# Minibinder variants against a DUF3795 domain-containing protein

The target is a DUF3795 domain-containing protein from Eubacteriales.

Target sequence: MEREKSFACCGLACCLCEVGDCRGCRGEGCPQETDCTLRRCCLNRGLAGCWQCEQFPCGELMLQRPRNRAFLRFLKDRGEAALLERLEADERVGMRYHHPGALTGDYDDLGDEEAIYRHLRGL

Starting binder sequence: QSESERYFSIYRKLLAKAKKNPSKETLKEFEEGVKKLLKGMPKEGHYYEILKSLVKKSIKEIKRLAQ

A model of the two together, with the target as the first chain:
């Protein structure tokens, strides 16, 4: 886990991302998404990410993904440090953020947004 | 290796075996193996419900692959 990469504006866990030469969405940006609508929207509004937006959750496609919505909801309710701690504990026991060769992983396999959110909260 | 790491490791090995040659027989072996795994876990533990959910999803996937 690379804690300094934290989370993308859209709720992706850059700290666990295995894609390319990513240096963090909120840092130097993602080399594969040089004109990301959500990142641009957050920068224009002076937001750290979509979890700070008063219109959350909006109609953007990334925010329709259950994992993204659950992570953003947790970020809003509990903050970045708490989510990093949860994900680090999960990584230690062998949960996978990405299945080999995939963008989805164990969190996506838990079910819908509520199922993922309950896991994050320990409910 | 913690107990939770051990449970996930066992689950991963069972799943990989079943997905290598998906069939009615390997599905039955997977179901028996994960039943034993879950029986041995603390039911009030955080990861018991997690593995139950992952197992449910994996059974559906193995059934699909075995068609």
């Amino acid at each position: 886990m690379e804690r300094e990469k934290s989370f993308a504006c859209c709720g992706l866990a850059c700290c666990l991302c295995e894609v390319g030469d990513c240096r963090g969405c909120r840092g130097e940006g993602c080399p594969q998404e040089t004109d990301c609508t959500l990142r641009r929207c957050c920068l224009n509004r002076g937001l750290a990410g979509c979890w700070q937006c008063e219109q959350f959750p909006c109609g953007e496609l990334m925010l329709q993904r259950p994992r993204n919505r659950a992570f953003l909801r947790f970020l809003k309710d509990r903050g970045e440090a708490a989510l990093l701690e949860r994900l680090e504990a999960d990584e230690r026991v062998g949960m996978r953020y990405h299945h080999p060769g995939a963008l989805t992983g164990d969190y996506d396999d838990l079910g819908d947004e509520e199922a993922i959110y309950r896991h994050l909260r320990g409910l | 290796q913690s107990e939770s790491e051990r449970y996930f490791s066992i689950y991963r090995k069972l799943l990989a075996k079943a997905k290598k040659n998906p069939s009615k027989e390997t599905l039955k072996e997977f179901e028996e193996g994960v039943k034993k795994l879950l029986k041995g876990m603390p039911k009030e533990g955080h990861y018991y419900e997690i593995l139950k959910s992952l197992v449910k999803k994996s059974i559906k996937e193995i059934k699909r692959l075995a068609q």

All structures and effects described here are computed predictions, and none has been confirmed by experiment.

1. H46L changes a histidine in the loop before binder helix 3 that lies against target R86 and H119 and hydrogen bonds to both. The variant is predicted to bind far worse than the starting binder, which remains the template. It has no reliable placement on the target. Leucine cannot form side-chain hydrogen bonds, so it is probably a poor match for these polar partners.

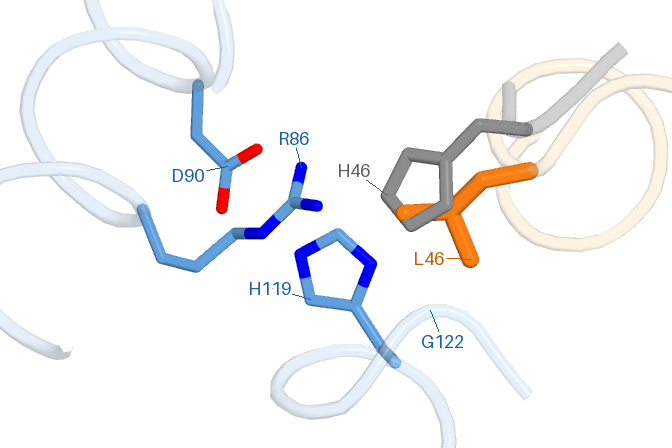
H46L overlaid on the template's pose, with the old side chain in gray, the new one in orange and target R86, D90, H119 and G122 in blue. These views use one predicted model apiece and draw its polar contacts as dashes; the text goes by what most predictions agree on, which may be fewer bonds.

2. S4L replaces a serine near the start of binder helix 1 that touches target V93. The substitution is expected to hurt and is not kept. The binding arrangement becomes uncertain. Leucine might seem a natural partner for valine, but the result suggests that this position gains little from hydrophobic bulk.

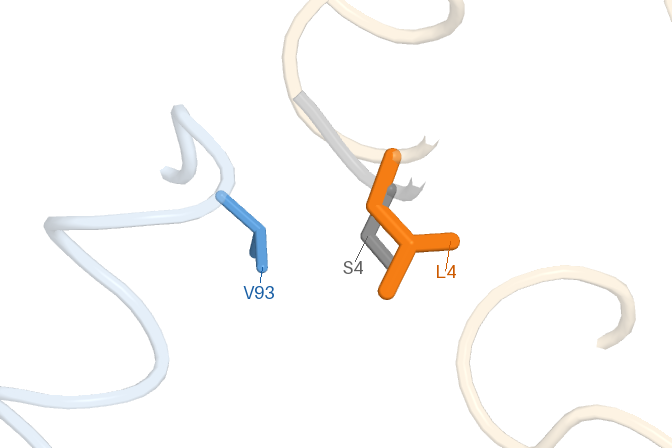
Binder substitution S4L beside target V93.

3. F8W enlarges the aromatic side chain in binder helix 1 that rests on target V93 and M95. It is predicted to diminish binding, so the template keeps F8. No dependable contacts can be assigned to the tryptophan. Its double ring may be too large for the space that phenylalanine occupies.

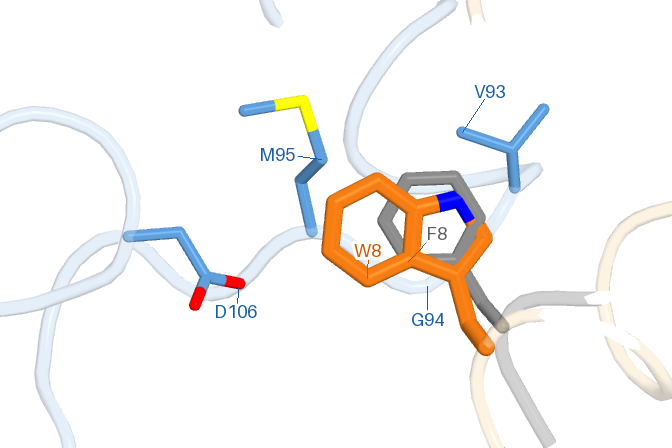
F8W with target V93, G94, M95 and D106.

4. S4E puts an acidic side chain in place of the helix 1 serine next to target V93. This variant is predicted to bind better and becomes the template. The glutamate still touches only V93, so the contacts do not explain the gain. A negative charge often stabilizes the beginning of a helix, and here it might also complement nearby target R92, although no salt bridge appears.

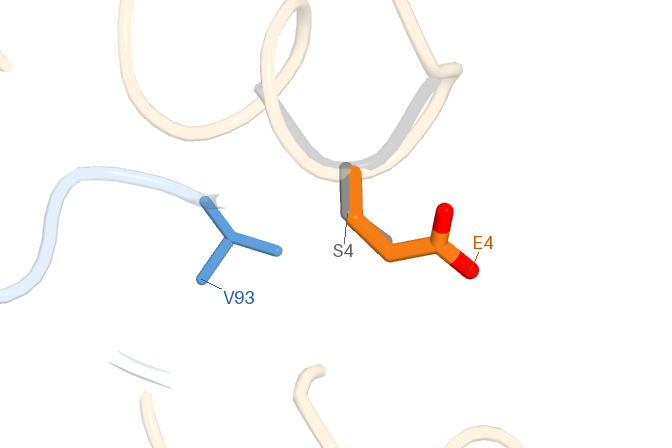
S4E next to target V93.

5. H46L is now made in the template carrying E4, where the loop histidine contacts target R86 and H119 and hydrogen bonds to H119. The substitution is predicted to destabilize the complex greatly and is dropped. Once more the binder has no well-defined position. The agreement between the two backgrounds suggests a need for histidine's polar ring.

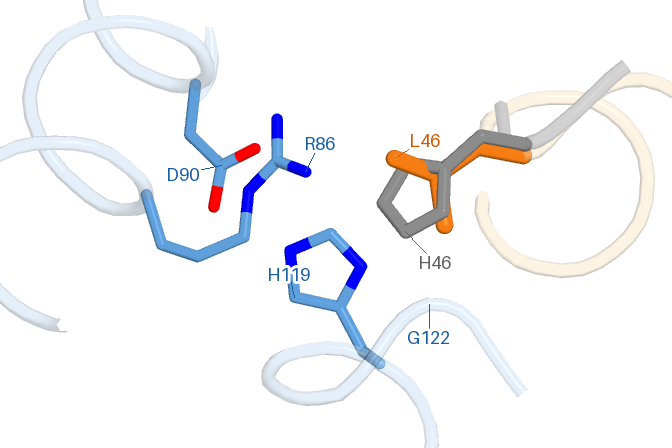
H46L with target R86, D90, H119 and G122.

6. R12Q neutralizes an arginine in binder helix 1. That arginine forms a salt bridge with target D106, hydrogen bonds to the backbone of target G94 and lies against target R96 despite their shared charge. Much worse binding is predicted, and R12 stays. The variant cannot be placed with confidence. Glutamine is shorter and cannot form the salt bridge, a loss that probably outweighs any relief from repulsion by R96.

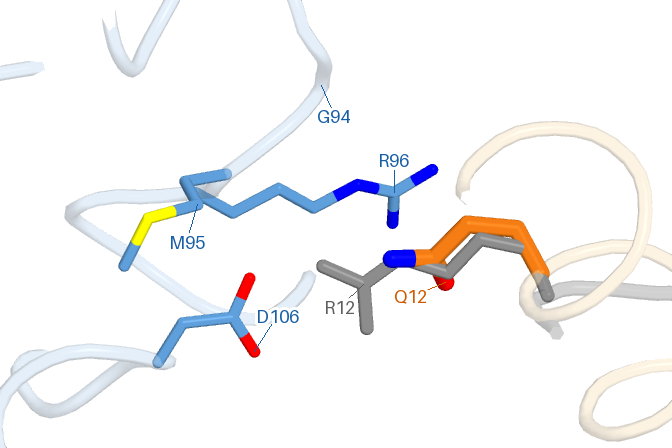
R12Q among target G94, M95, R96 and D106.

7. F8S and K57Y are made together. Binder F8 in helix 1 covers target V93 and M95, while K57 in helix 3 forms a salt bridge with target D109. The pair is expected to hurt severely, and neither is carried forward. The modelled complex is too uncertain to show new contacts. Losing either the hydrophobic ring or the charge pair could be responsible, and this variant does not separate them.

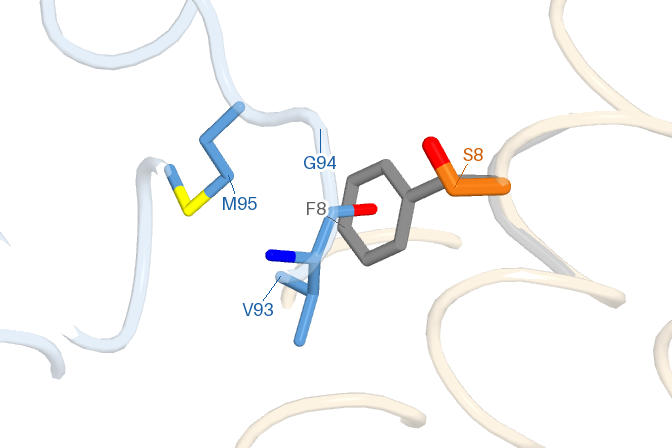
F8S overlaid on the template's pose, with target V93, G94 and M95.

8. E4K reverses the charge of the helix 1 residue that touches target V93. It is predicted to diminish binding sharply, leaving E4 in the template. No trustworthy binding arrangement emerges. Because lysine and glutamate are both long and polar, charge is the likely difference: a positive one would suit neither the start of the helix nor the neighborhood of target R92.

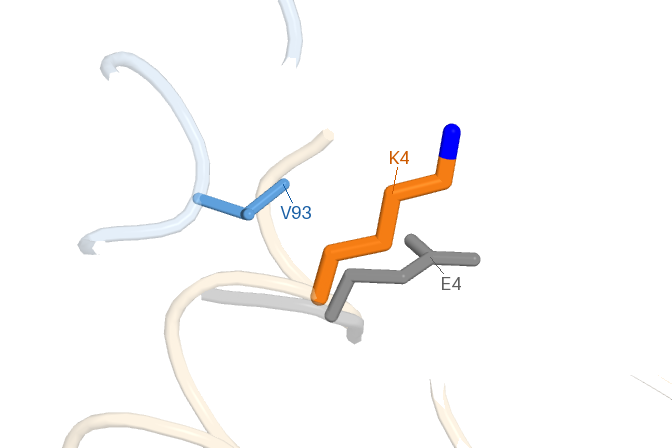
E4K overlaid on the template's pose, beside target V93.

9. V34T and S53T introduce two threonines. Binder V34 in helix 2 makes no consistent contact with the target, and S53 in helix 3 touches target L110. Together they are predicted to stabilize the complex, and both enter the template. T34 still has no regular target partner, and T53 keeps the contact with L110. The added methyl group at position 53 may fit that leucine more snugly, but an effect of T34 on the binder's fold is also possible, so neither can be credited alone.

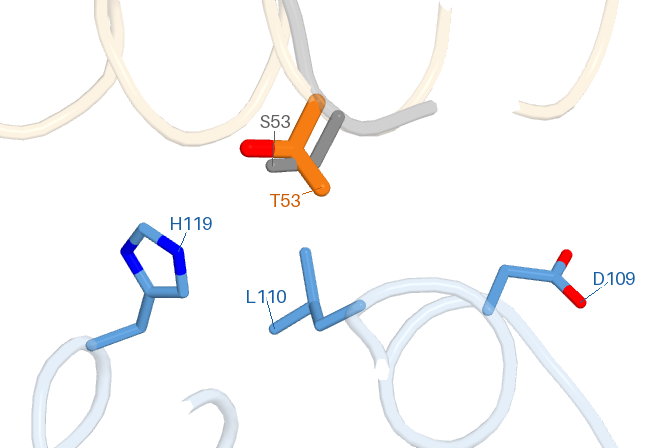
S53T with target D109, L110 and H119.

10. E4Y exchanges the helix 1 glutamate beside target V93 for an aromatic residue. The variant is predicted to bind worse and is set aside. Tyrosine maintains the V93 contact, while binder H46 gains a contact with target G122 and stops packing against R86. Taken with the leucine and lysine variants, this suggests that negative charge matters more than size at position 4.

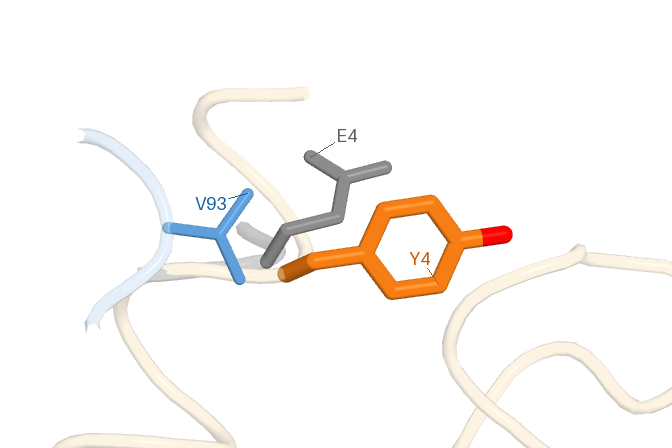
E4Y alongside target V93.

11. R12K keeps the positive charge of the helix 1 arginine that engages target D106, R96 and the G94 backbone. The substitution is expected to hurt, and the template is unchanged. Lysine preserves the D106 salt bridge but loses the G94 hydrogen bond and the R96 contact; elsewhere, binder H46 picks up target G122. Charge appears to supply only part of what is needed, with arginine's broad, hydrogen-bonding guanidinium group providing the rest.

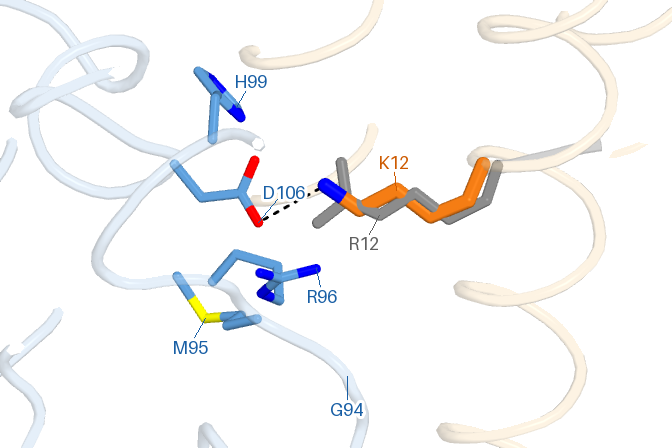
R12K with target G94, M95, R96, H99 and D106.

12. I50V trims one carbon from a residue in binder helix 3 that, in this template, sits against target M95 and H119. It is predicted to boost binding, and the variant becomes the template. Valine retains both partners and also touches target L110, which binder L54 no longer contacts. The smaller branched side chain may let the helix settle more comfortably on this largely hydrophobic patch.

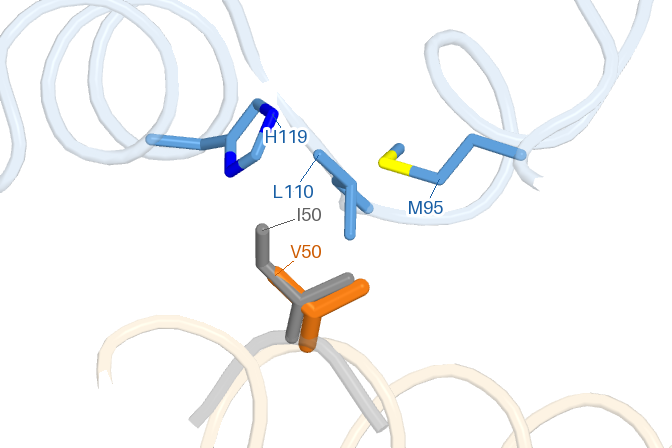
I50V facing target M95, L110 and H119.

13. F8V places a small branched residue where the helix 1 phenylalanine spans target V93, G94 and M95. The variant is predicted to bind far worse, so F8 is retained. Valine still reaches V93 and G94 but loses M95. Hydrophobic character alone is apparently insufficient without the reach of the ring.

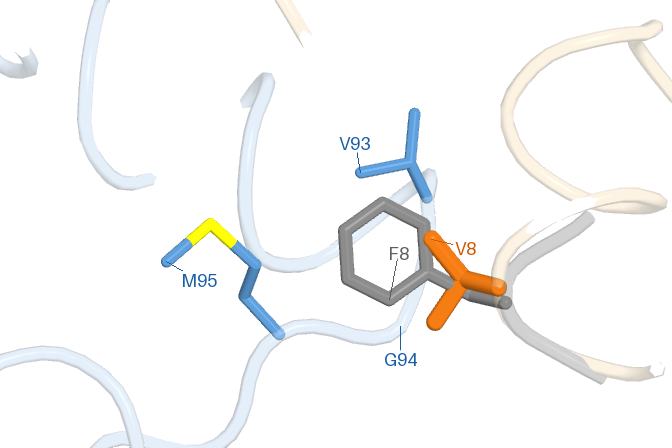
F8V against target V93, G94 and M95.

14. F8N gives the same binder position, in contact with target V93, G94 and M95, a polar amide. This is predicted to destabilize the complex strongly and is not adopted. Where the binder would sit is unclear. Asparagine is probably both too short and too polar to cover the valine and methionine.

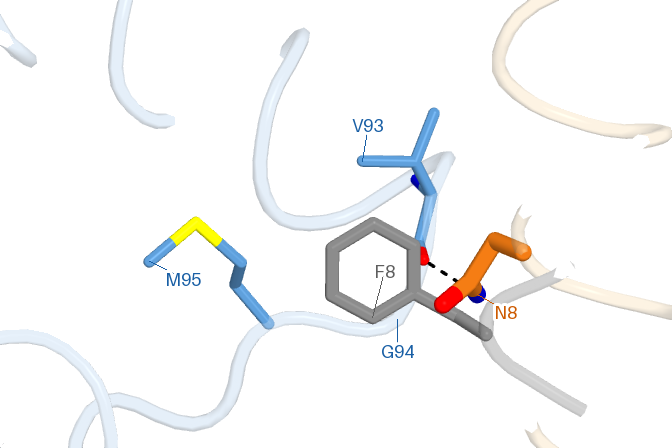
F8N near target V93, G94 and M95.

15. F8I and L54H alter binder helices 1 and 3 at once. F8 lies across target V93, G94 and M95, and L54 rests against target D106 and D109. The combination is predicted to diminish binding greatly, and both are discarded. The new contacts cannot be read reliably. Loss of the ring would fit the other results at position 8, but the histidine's share of the effect is unknown.

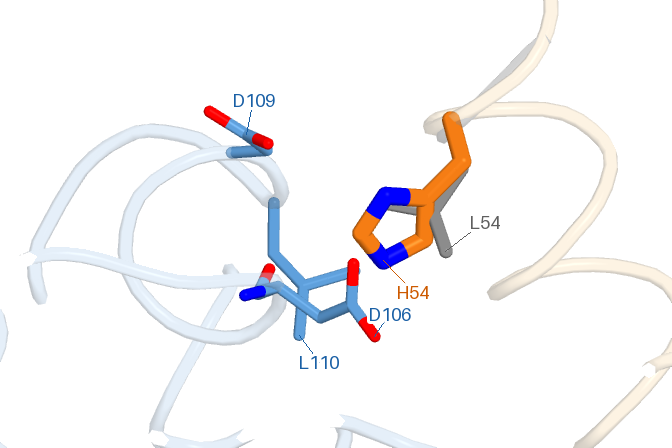
L54H overlaid on the template's pose, with target D106, D109 and L110.

16. E5W swaps another helix 1 glutamate touching target V93 for tryptophan. Worse binding is predicted, and E5 remains. The tryptophan contacts V93 and finds no additional partner. The contacts offer no clear explanation, though removing a negative charge near the start of the helix may be costly, as it seems to be at position 4.

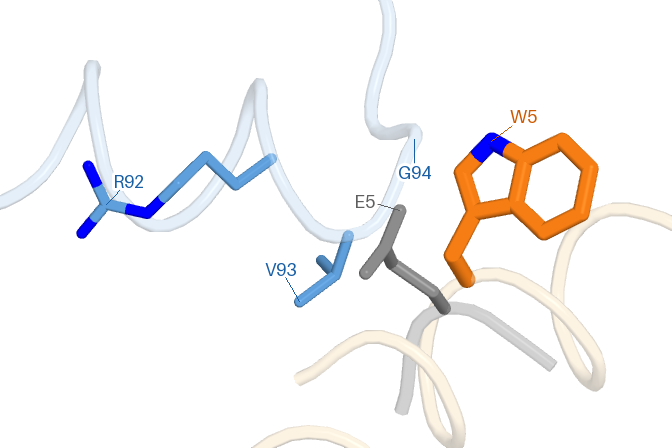
E5W with target R92, V93 and G94.

17. Y47L replaces a tyrosine in binder helix 3 that hydrogen bonds to target R86 and D90 and nestles against D90, V93, M95 and H119. The substitution is expected to hurt badly, so the template keeps Y47. Leucine makes no persistent target contact. Binder H46 also loses its hydrogen bond to R86, and V50 loses M95, although H46 gains target G122 and L54 regains target L110. The tyrosine probably both anchors the binder and holds its neighbors in place.

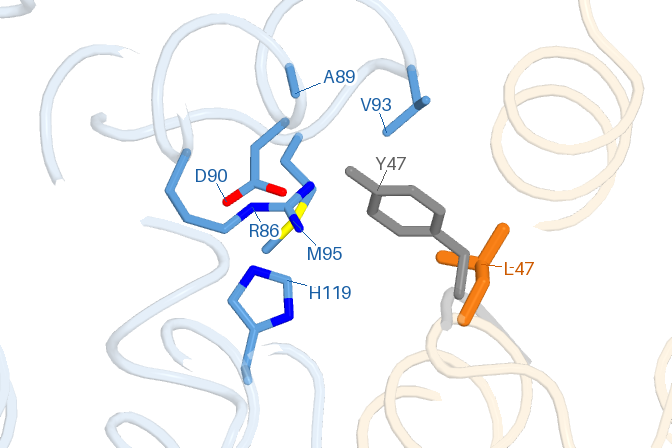
Y47L among target R86, A89, D90, V93, M95 and H119.

18. G40D adds an acidic side chain at a glycine in binder helix 2 that has no regular contact with the target. Predicted binding is essentially unchanged, and the substitution is not carried forward. The aspartate likewise stays clear of the interface, which probably explains the lack of effect.

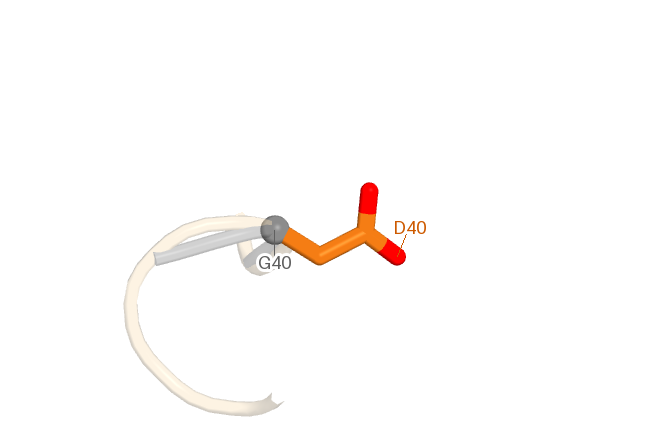
G40D in the binder, with no target residue near enough to be drawn.

The best design overall is variant 12, which carries S4E, V34T, I50V and S53T. It is predicted to bind far better than the starting binder, and its interface is modelled with confidence.

Final binder sequence: QSEEERYFSIYRKLLAKAKKNPSKETLKEFEEGTKKLLKGMPKEGHYYEVLKTLVKKSIKEIKRLAQ

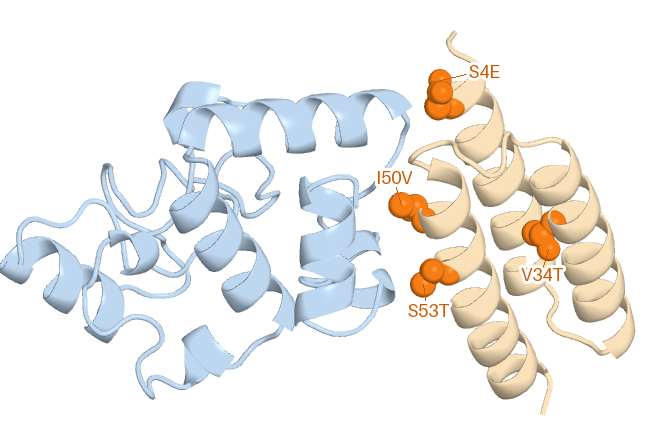
The final complex, with the target in pale blue, the binder in pale orange and the side chains that differ from the start as orange spheres.

The predictions favor a binder that covers target V93 and M95 with aromatic rings and meets the surrounding polar residues with hydrogen bonds and complementary charges. Binder F8, R12, H46 and Y47 appear to carry the interface. Position 8 favors phenylalanine over both larger and smaller residues, and position 12 favors arginine, which reaches target D106 and the G94 backbone together. Histidine at 46 and tyrosine at 47 supply rings that hydrogen bond within the target's R86, D90 and H119 cluster.

Around this core, the predictions favor glutamate at binder positions 4 and 5 and a compact valine at 50. The threonines at 34 and 53 are supported only as a pair. Binder L54 and K57 both meet target D109, but their individual importance is untested. The changes to avoid are positive charge at position 4, bulky hydrophobic residues at 4 or 5, a shorter side chain at 12, and loss of the ring at 8, 46 or 47.